The target is the epsilon subunit of a bacterial F0F1 ATP synthase: MSDFFDLTIYSPEDIIFNNQAVELNATNSVGDFGILPGHTFFSSNIISCNLTFKSKEGTLKKYKVGPGLISVKSDKVIVVLETAENINI

The starting binder is a nanobody of 116 residues: QVQLVESGGGLVQPRGSLRLSCAASGFTSEIFFMSWYRQAPGKEREMVSTIFIGGDRTNYSDSVKGRFTISRDNAKNTVYLHMNSLKPEDTAVYYCNARAEGENPWGQGTQVTVSS

A model of the two together, with the target as the first chain:
């Protein structure tokens, strides 16, 4: 079991995050989903939602996001988002 | 080696139209976004429009909404910016940008000049 996965989050203007993470939660057209280390291969849309992830240090980060896509493969998670705004909480 | 080549710029009268093209080559990974930016003299570069993987999702700055349309052709390696109802404030160098895994190249730019 891997302790972490590699998470890269792109927006058109920025790379929002590019480091290791322990958890990611978001929403697709069928409901909420979560990614943990060791997740099987998965590709999905992301609808406008609150996207959260926890860094390897345990810091919770939360973004209000527009539509996008997620790809999960061999503990490499790539997220591409039309919009993303940090929610400082 | 990844490359973006813009074309289609020129001189046009107000209310006129232009179509810009951006040809992408040399990418070995999936392109997530292709975007048009512009930079007017004395101003910062600004986003104009973005098209996302799949070709169906687009975004526009408020200044160009309803006048500009971004699209991809069936070859999926060329992106267009259809500019209608052009105004003098649209005068700028227009740059193509792509975001792919590990790559964020820019084109050399194409000049658009709108003047009577």
């Amino acid at each position: 079991m891997s302790d972490f996965f590699d998470l890269t989050i792109y927006s058109p203007e920025d790379i929002i995050f590019n480091n290791q993470a322990v958890e990611l939660n978001a929403t697709n057209s069928v409901g909420d989903f979560g990614i943990l280390p060791g997740h099987t291969f998965f590709s999905s849309n992301i609808i406008s939602c609150n996207l959260t992830f926890k860094s390897k240090e345990g810091t919770l980060k939360k973004y209000k996001v527009g539509p996008g896509l997620i790809s999960v493969k061999s503990d490499k998670v790539i997220v591409v988002l039309e919009t993303a705004e940090n929610i400082n909480i | 080696q990844v490359q973006l080549v813009e074309s289609g710029g020129g001189l046009v009268q107000p209310r006129g139209s232009l179509r810009l093209s951006c040809a992408a080559s040399g990418f070995t990974s999936e392109i997530f976004f292709m975007s048009w930016y512009r930079q007017a003299p004395g101003k910062e570069r600004e986003m104009v429009s973005t098209i996302f993987i799949g070709g169906d999702r687009t975004n526009y700055s408020d200044s160009v909404k309803g006048r500009f349309t971004i699209s991809r052709d069936n070859a999926k390696n060329t992106v267009y910016l259809h500019m209608n109802s052009l105004k003098p404030e649209d005068t700028a160098v227009y740059y193509c940008n792509a975001r792919a895994e590990g790559e964020n190249p820019w084109g050399q730019g194409t000049q658009v000049t709108v003047s009577s």

Numbering runs sequentially along each chain, without an antibody scheme. Every structure here is modelled, and every effect on binding comes from computation rather than experiment.

The site on the target combines strand residues, including Tyr10, Ser11, Leu69, Ile78, Val80 and Leu81, with loop residues such as Pro12, Glu13, Pro67 and Glu82. The binder's CDR1 lays Phe32 and Phe33 against the target's Tyr10 and Val80. From CDR2, Arg57 forms a salt bridge with the target's Glu82. From CDR3, Arg99 hydrogen-bonds to the backbone of the target's Ser11, and Glu101 pairs with its Lys76.

Each design edits the reference, meaning the best binder so far, which is initially the starting sequence.

The first design is T58L+G102L. The binder's Thr58 in CDR2 only grazes the target's Glu82, as Gly102 in CDR3 does its Tyr10. My read on the pair is a probable loss in affinity. The model cannot place this variant with confidence, so contacts offer no explanation, and the edits are dropped.

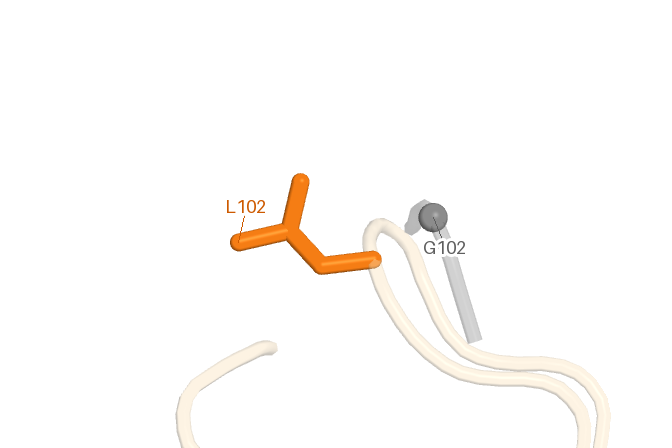
G102L overlaid on the reference pose, with no target residue near enough to draw; close-ups show old side chains in gray, new ones in orange and target residues in blue. The close-ups each come from a single predicted structure, whose polar contacts are dashed; a bond that most other predictions lack is treated as absent in the text.

G54I changes a CDR2 glycine that has no consistent contact with the target. The variant is predicted to perform better than the reference. Ile54 now rests against the target's Leu69, probably burying hydrophobic surface that glycine could not reach. This design becomes the reference.

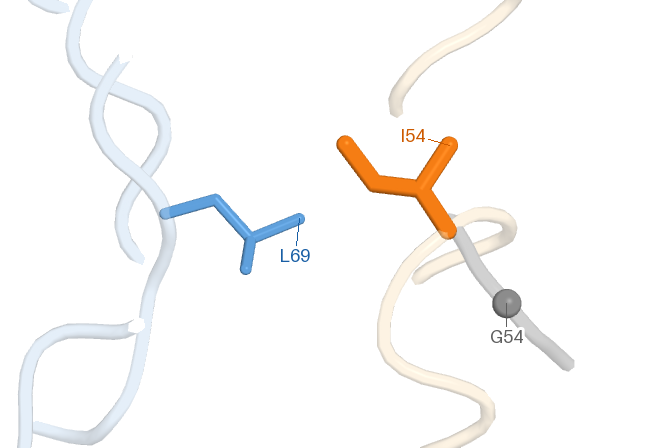
G54I with the target's Leu69.

R57K replaces the CDR2 arginine that lies against the target's Pro67 and forms a salt bridge with its Glu82. If this edit is made, binding is likely to be poorer. Lys57 still touches Glu82 but loses both the bridge and Pro67. Nearby, the binder's Phe52 leaves the target's Gly68 and Leu69 for Leu81, which the binder's Phe33 no longer reaches. In these surroundings, the shorter lysine seems less able to hold the charge pair. The reference stays.

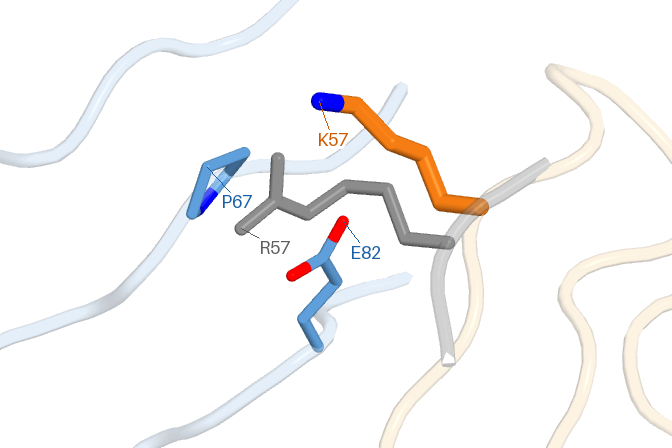
R57K with the target's Pro67 and Glu82.

F32P+T58Q alters Phe32, which covers the target's Tyr10 and Val80, and the peripheral Thr58. The change sharply decreases the binder's predicted affinity and is discarded. No reliable pose emerges. Proline removes an aromatic ring and constrains the backbone, a plausible cause, though the two edits cannot be separated.

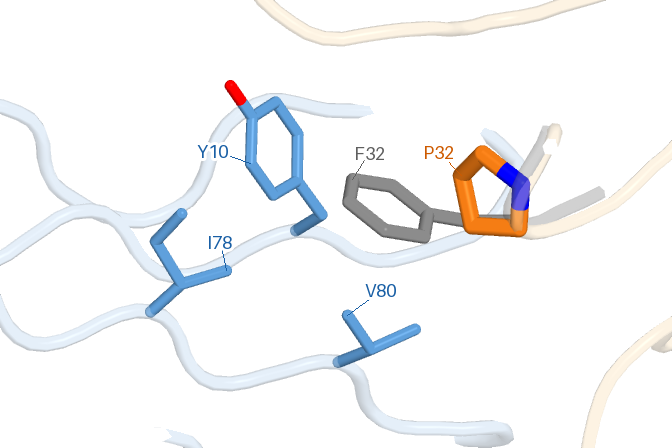
F32P overlaid on the reference pose, with the target's Tyr10, Ile78 and Val80.

In F33H+R57K, the outgoing Phe33 spans the target's Tyr10, Ser11, Pro12, Val80 and Leu81, while Arg57 holds its Pro67 and Glu82. The predicted outcome is a large loss of affinity, so neither edit is kept. The binding pose is uncertain. R57K alone cost less, which suggests that the more polar histidine suits this largely hydrophobic patch poorly.

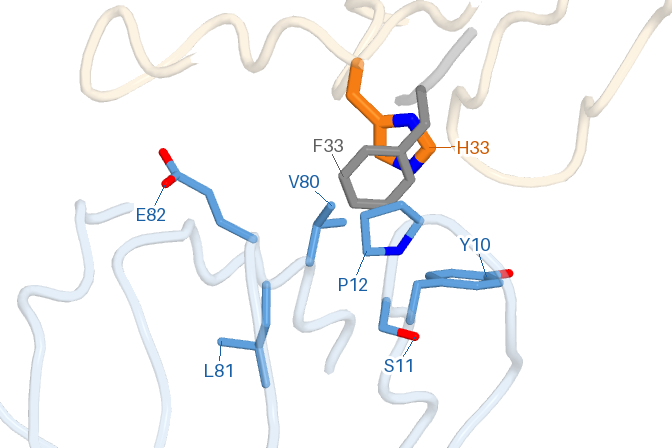
F33H with the target's Tyr10, Ser11, Pro12, Val80, Leu81 and Glu82.

F52M+G55I+R57K reworks CDR2. Phe52 touches the target's Gly68, Leu69, Val80 and Glu82, Gly55 has no stable partner, and Arg57 holds Pro67 and Glu82. Against the reference, these edits are predicted to make a better binder. Met52 keeps Gly68 and Leu69, Ile55 adds packing on Leu69, and Lys57 now retains both Pro67 and the Glu82 bridge. Elsewhere, the binder's Tyr37 gains a hydrogen bond to the target's Glu13, while some packing on the target's Tyr10 and Ile15 is lost. Flexible methionine and added hydrophobic bulk may let the loop settle differently, but no single edit can take the credit. All three enter the reference.

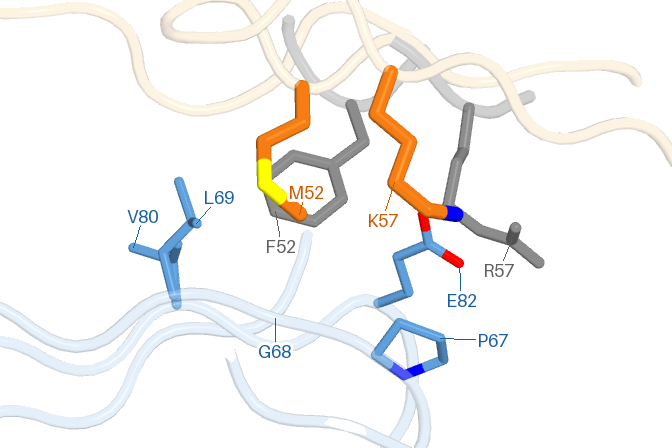
F52M and R57K with the target's Pro67, Gly68, Leu69, Val80 and Glu82.

K57R swaps the lysine, now touching the target's Pro67 and bridging to its Glu82, back to arginine. My read is that there is probably no real difference in affinity. Arg57 keeps both interactions and also packs against Glu82. With this version of CDR2, either positive side chain apparently serves, so the effect of an edit can depend on its neighbours. The reference keeps lysine.

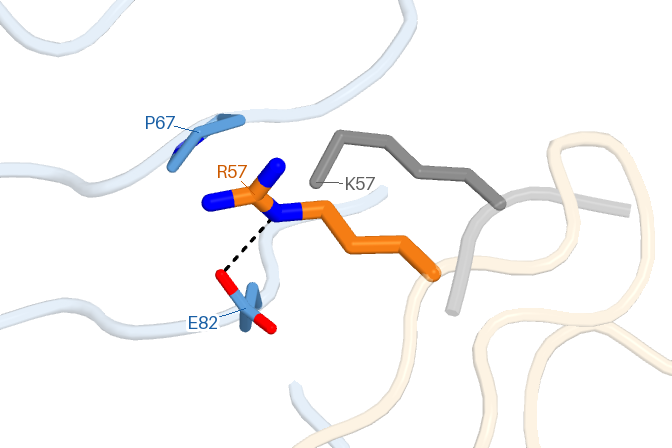
K57R with the target's Pro67 and Glu82.

N59L+A100P changes two marginal residues: Asn59 in CDR2 brushes the target's Glu82, and Ala100 in CDR3 brushes its Tyr10. The variant is predicted to perform far worse than the reference and is set aside. It has no dependable pose. Proline may distort CDR3, or leucine may sit badly beside an acidic residue.

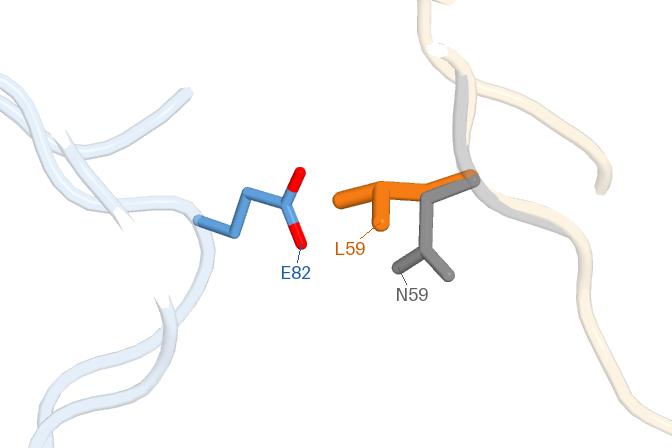
N59L overlaid on the reference pose, with the target's Glu82.

K57Y+A100V replaces the lysine that contacts the target's Pro67 and Glu82, along with the alanine at the edge of its Tyr10. With these edits, binding is likely to be much poorer. Tyr57 lies against Pro67 and Glu82 but cannot form a salt bridge, and Val100 remains marginal. The missing charge pair is the likeliest cause, although valine may contribute. The reference is unchanged.

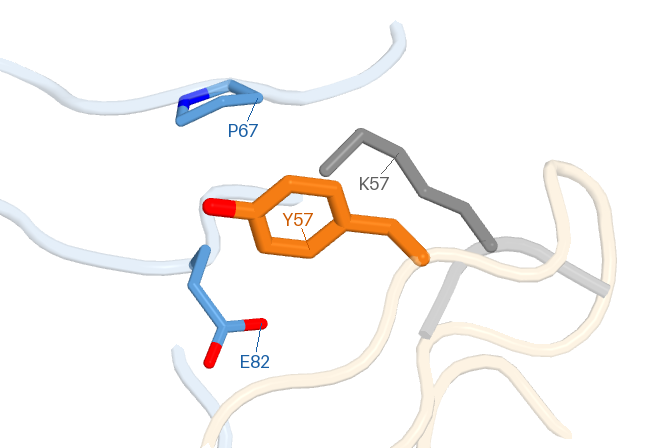
K57Y with the target's Pro67 and Glu82.

F33H+I55F+R99M involves all three CDRs. Phe33 covers the target's Ser11, Pro12 and Val80 through Glu82, and Ile55 meets its Leu69. Arg99 lies against the target's Tyr10 and Pro12 and hydrogen-bonds to the backbone of Ser11 and Glu13. The change greatly decreases predicted affinity and is not kept. With no trustworthy pose, the cause is open, though His33 also featured in an earlier large loss.

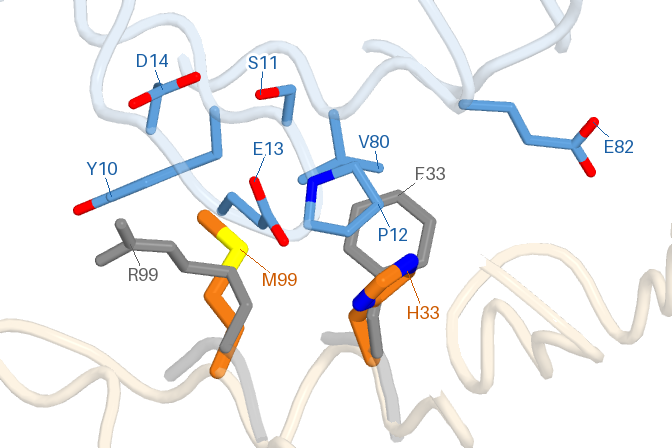
R99M and F33H overlaid on the reference pose, with the target's Tyr10, Ser11, Pro12, Glu13, Asp14, Val80 and Glu82.

F32W+F33G+N104L replaces both phenylalanines over the target's Tyr10, Pro12 and Val80 patch, plus Asn104, which hydrogen-bonds to the backbone of that Pro12. The predicted outcome is a steep loss of affinity, and the reference stands. The model finds no convincing placement. Glycine probably leaves a gap, tryptophan may crowd its neighbours, and leucine's side chain cannot hydrogen-bond.

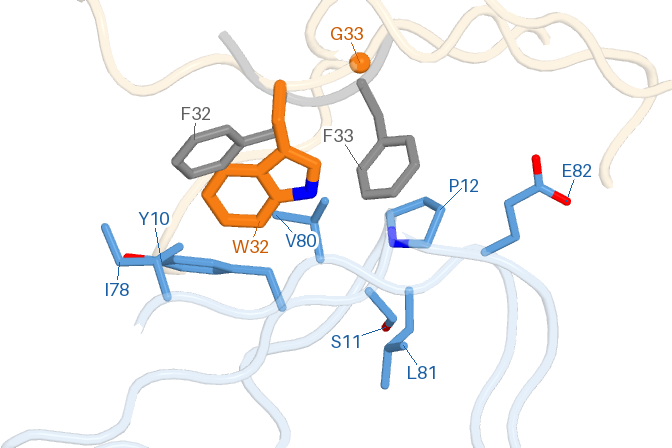
F32W and F33G overlaid on the reference pose, with the target's Tyr10, Ser11, Pro12, Ile78, Val80, Leu81 and Glu82.

F33R+N59L+N97R changes the central Phe33 and two asparagines that skim the target, Asn59 at Glu82 and Asn97 at Pro12. Against the reference, it is predicted to be a far poorer binder and is dropped. Its pose is unresolved. Burying arginine against the target's Pro12 and Val80 could be costly, but the other edits may share responsibility.

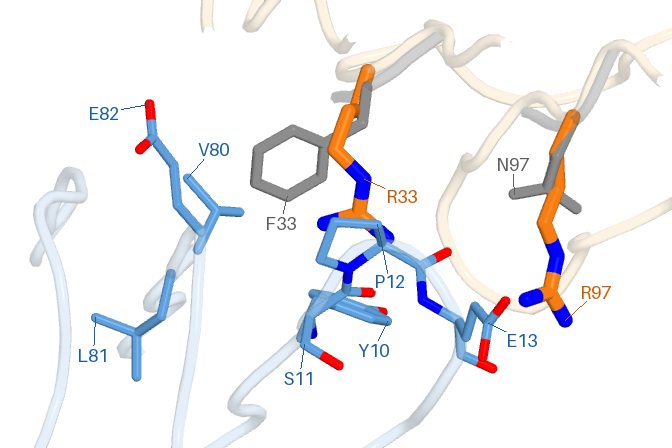
F33R and N97R overlaid on the reference pose, with the target's Tyr10, Ser11, Pro12, Glu13, Val80, Leu81 and Glu82.

N59R+R99M changes Asn59, at the fringe of the target's Glu82, and Arg99, which contacts its Tyr10 and Pro12 and the backbone of Ser11 and Glu13. My read is a probable gain in affinity. Arg59 forms a salt bridge with Glu13, hydrogen-bonds to the Glu82 backbone and touches the target's Thr83. Met99 gives up the hydrogen bonds and settles on the target's Tyr10, Asp14 and Ile15. The binder's framework Met47 replaces its Tyr37 against Glu13. The pair plausibly moves positive charge to where it can pair with an acid, while offering Tyr10 and Ile15 a hydrophobic partner. Neither edit is tested alone, and both join the reference.

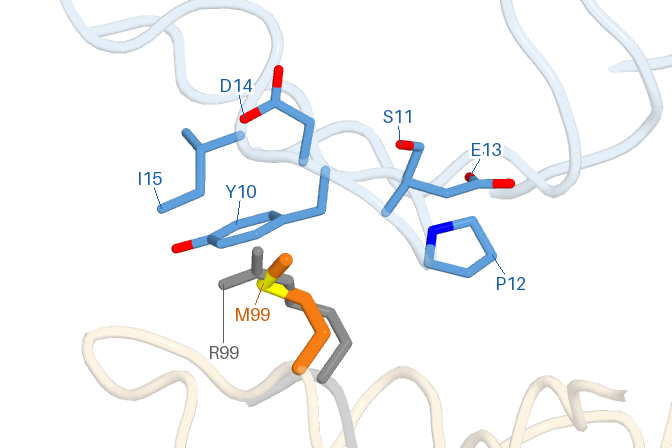
R99M with the target's Tyr10, Ser11, Pro12, Glu13, Asp14 and Ile15.

F32I changes only the ring that rests on the target's Tyr10 and Val80. The variant is predicted to perform far worse than the reference and is discarded. It cannot be placed reliably. Since isoleucine is also hydrophobic, this isolated edit suggests that phenylalanine's flat shape and reach matter here.

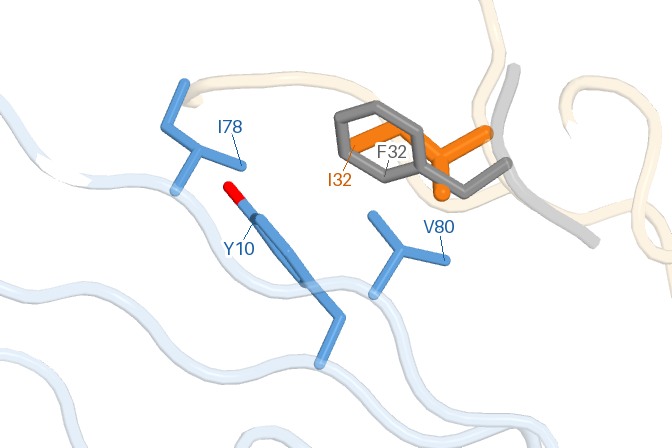
F32I with the target's Tyr10, Ile78 and Val80.

F32Y+F33N+G102M alters both phenylalanines on the target's Tyr10 and Val80, and the glycine just beside that Tyr10. If these edits are made, binding is likely to be far poorer, so the reference holds. No clear pose results. Small, polar asparagine probably covers the patch badly, and the effect of Tyr32 alone remains unknown.

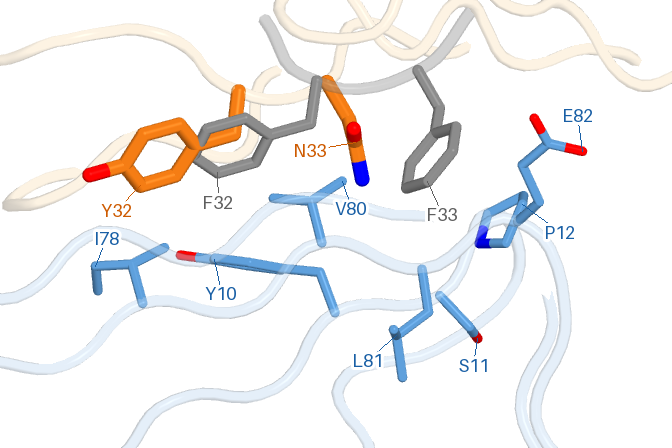
F33N and F32Y with the target's Tyr10, Ser11, Pro12, Ile78, Val80, Leu81 and Glu82.

F33S+K57N+E101D changes the central Phe33 and two salt-bridging residues: Lys57, paired with the target's Glu82, and Glu101, paired with its Lys76. The change markedly decreases predicted affinity and is not adopted. The pose is again doubtful. Serine removes the ring, asparagine removes a charge and aspartate shortens the reach, so several losses may add up.

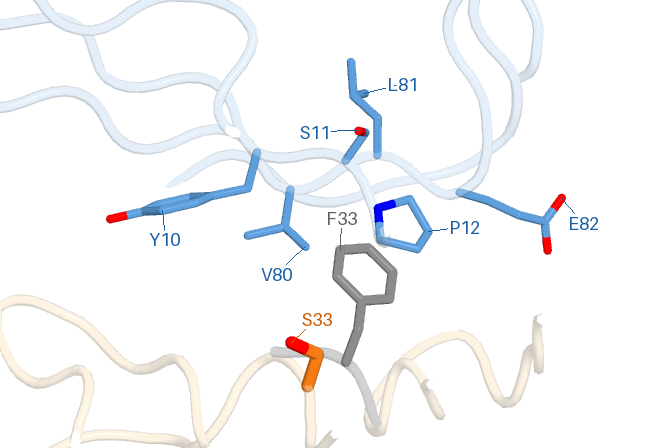
F33S with the target's Tyr10, Ser11, Pro12, Val80, Leu81 and Glu82.

F33I+K57N replaces the ring spanning the target's Tyr10 through Pro12 and Val80 through Glu82, and the lysine paired with that Glu82. The predicted outcome is a large loss of affinity, leaving the reference in place. There is no credible pose to inspect. Isoleucine may cover too little surface, but the missing charge could also account for the result.

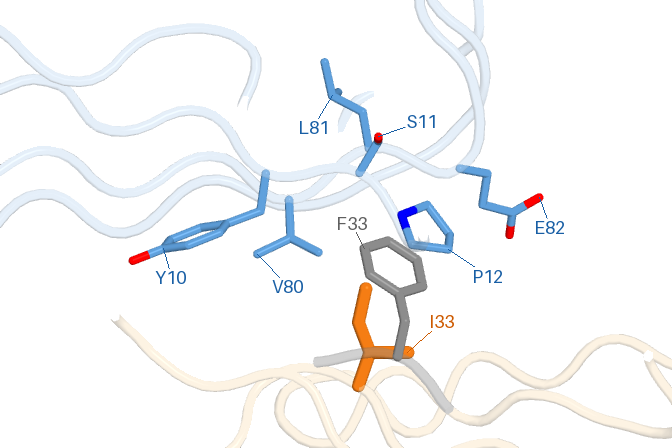
F33I with the target's Tyr10, Ser11, Pro12, Val80, Leu81 and Glu82.

F33W+I54S+G102N changes the same central ring, the isoleucine on the target's Leu69 and the glycine near its Tyr10. Against the reference, it is predicted to be a much poorer binder and is dropped. The model settles on no firm pose. Tryptophan may be too bulky, and serine probably forfeits the hydrophobic contact with Leu69.

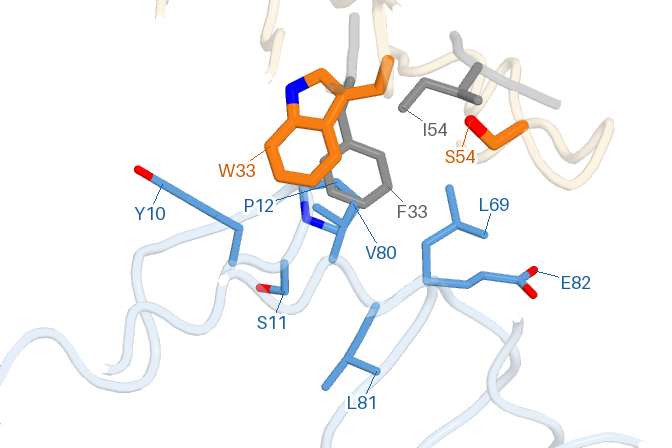
F33W and I54S with the target's Tyr10, Ser11, Pro12, Leu69, Val80, Leu81 and Glu82.

The best design overall carries F52M+G54I+G55I+R57K+N59R+R99M. It is predicted to bind far better than the start, with moderate confidence in the modelled interface.

Its sequence is: QVQLVESGGGLVQPRGSLRLSCAASGFTSEIFFMSWYRQAPGKEREMVSTIMIIIDKTRYSDSVKGRFTISRDNAKNTVYLHMNSLKPEDTAVYYCNAMAEGENPWGQGTQVTVSS

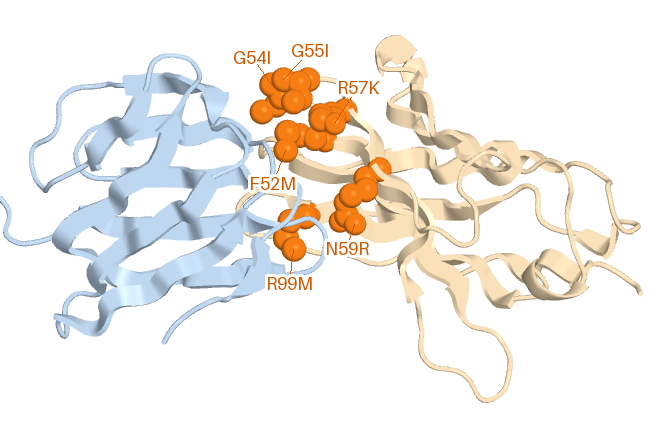
The final complex, with the target in pale blue, the binder in pale orange and side chains that differ from the start as orange spheres.

The predictions favor a binder that keeps phenylalanine at positions 32 and 33, over the target's Tyr10, Pro12 and Val80. The evidence is direct for Phe32, whereas Phe33 was only ever replaced alongside other edits. Around this core, they favor a hydrophobic side chain such as isoleucine at 54 for the target's Leu69. Met52 and Ile55 are favored only as part of a combination, and Ile55 has no steady contact in the final model.

The target's acidic loops appear to want positive partners: lysine or arginine at binder position 57 for Glu82, and arginine at 59 for Glu13, the latter together with Met99 against the target's Tyr10 and Ile15. The binder's Glu101 maintains its pairing with the target's Lys76. The predictions argue against shrinking the CDR1 rings or making them polar, and against removing the charge at 57. They also suggest caution with proline or added bulk in these loops where no target contact is within reach.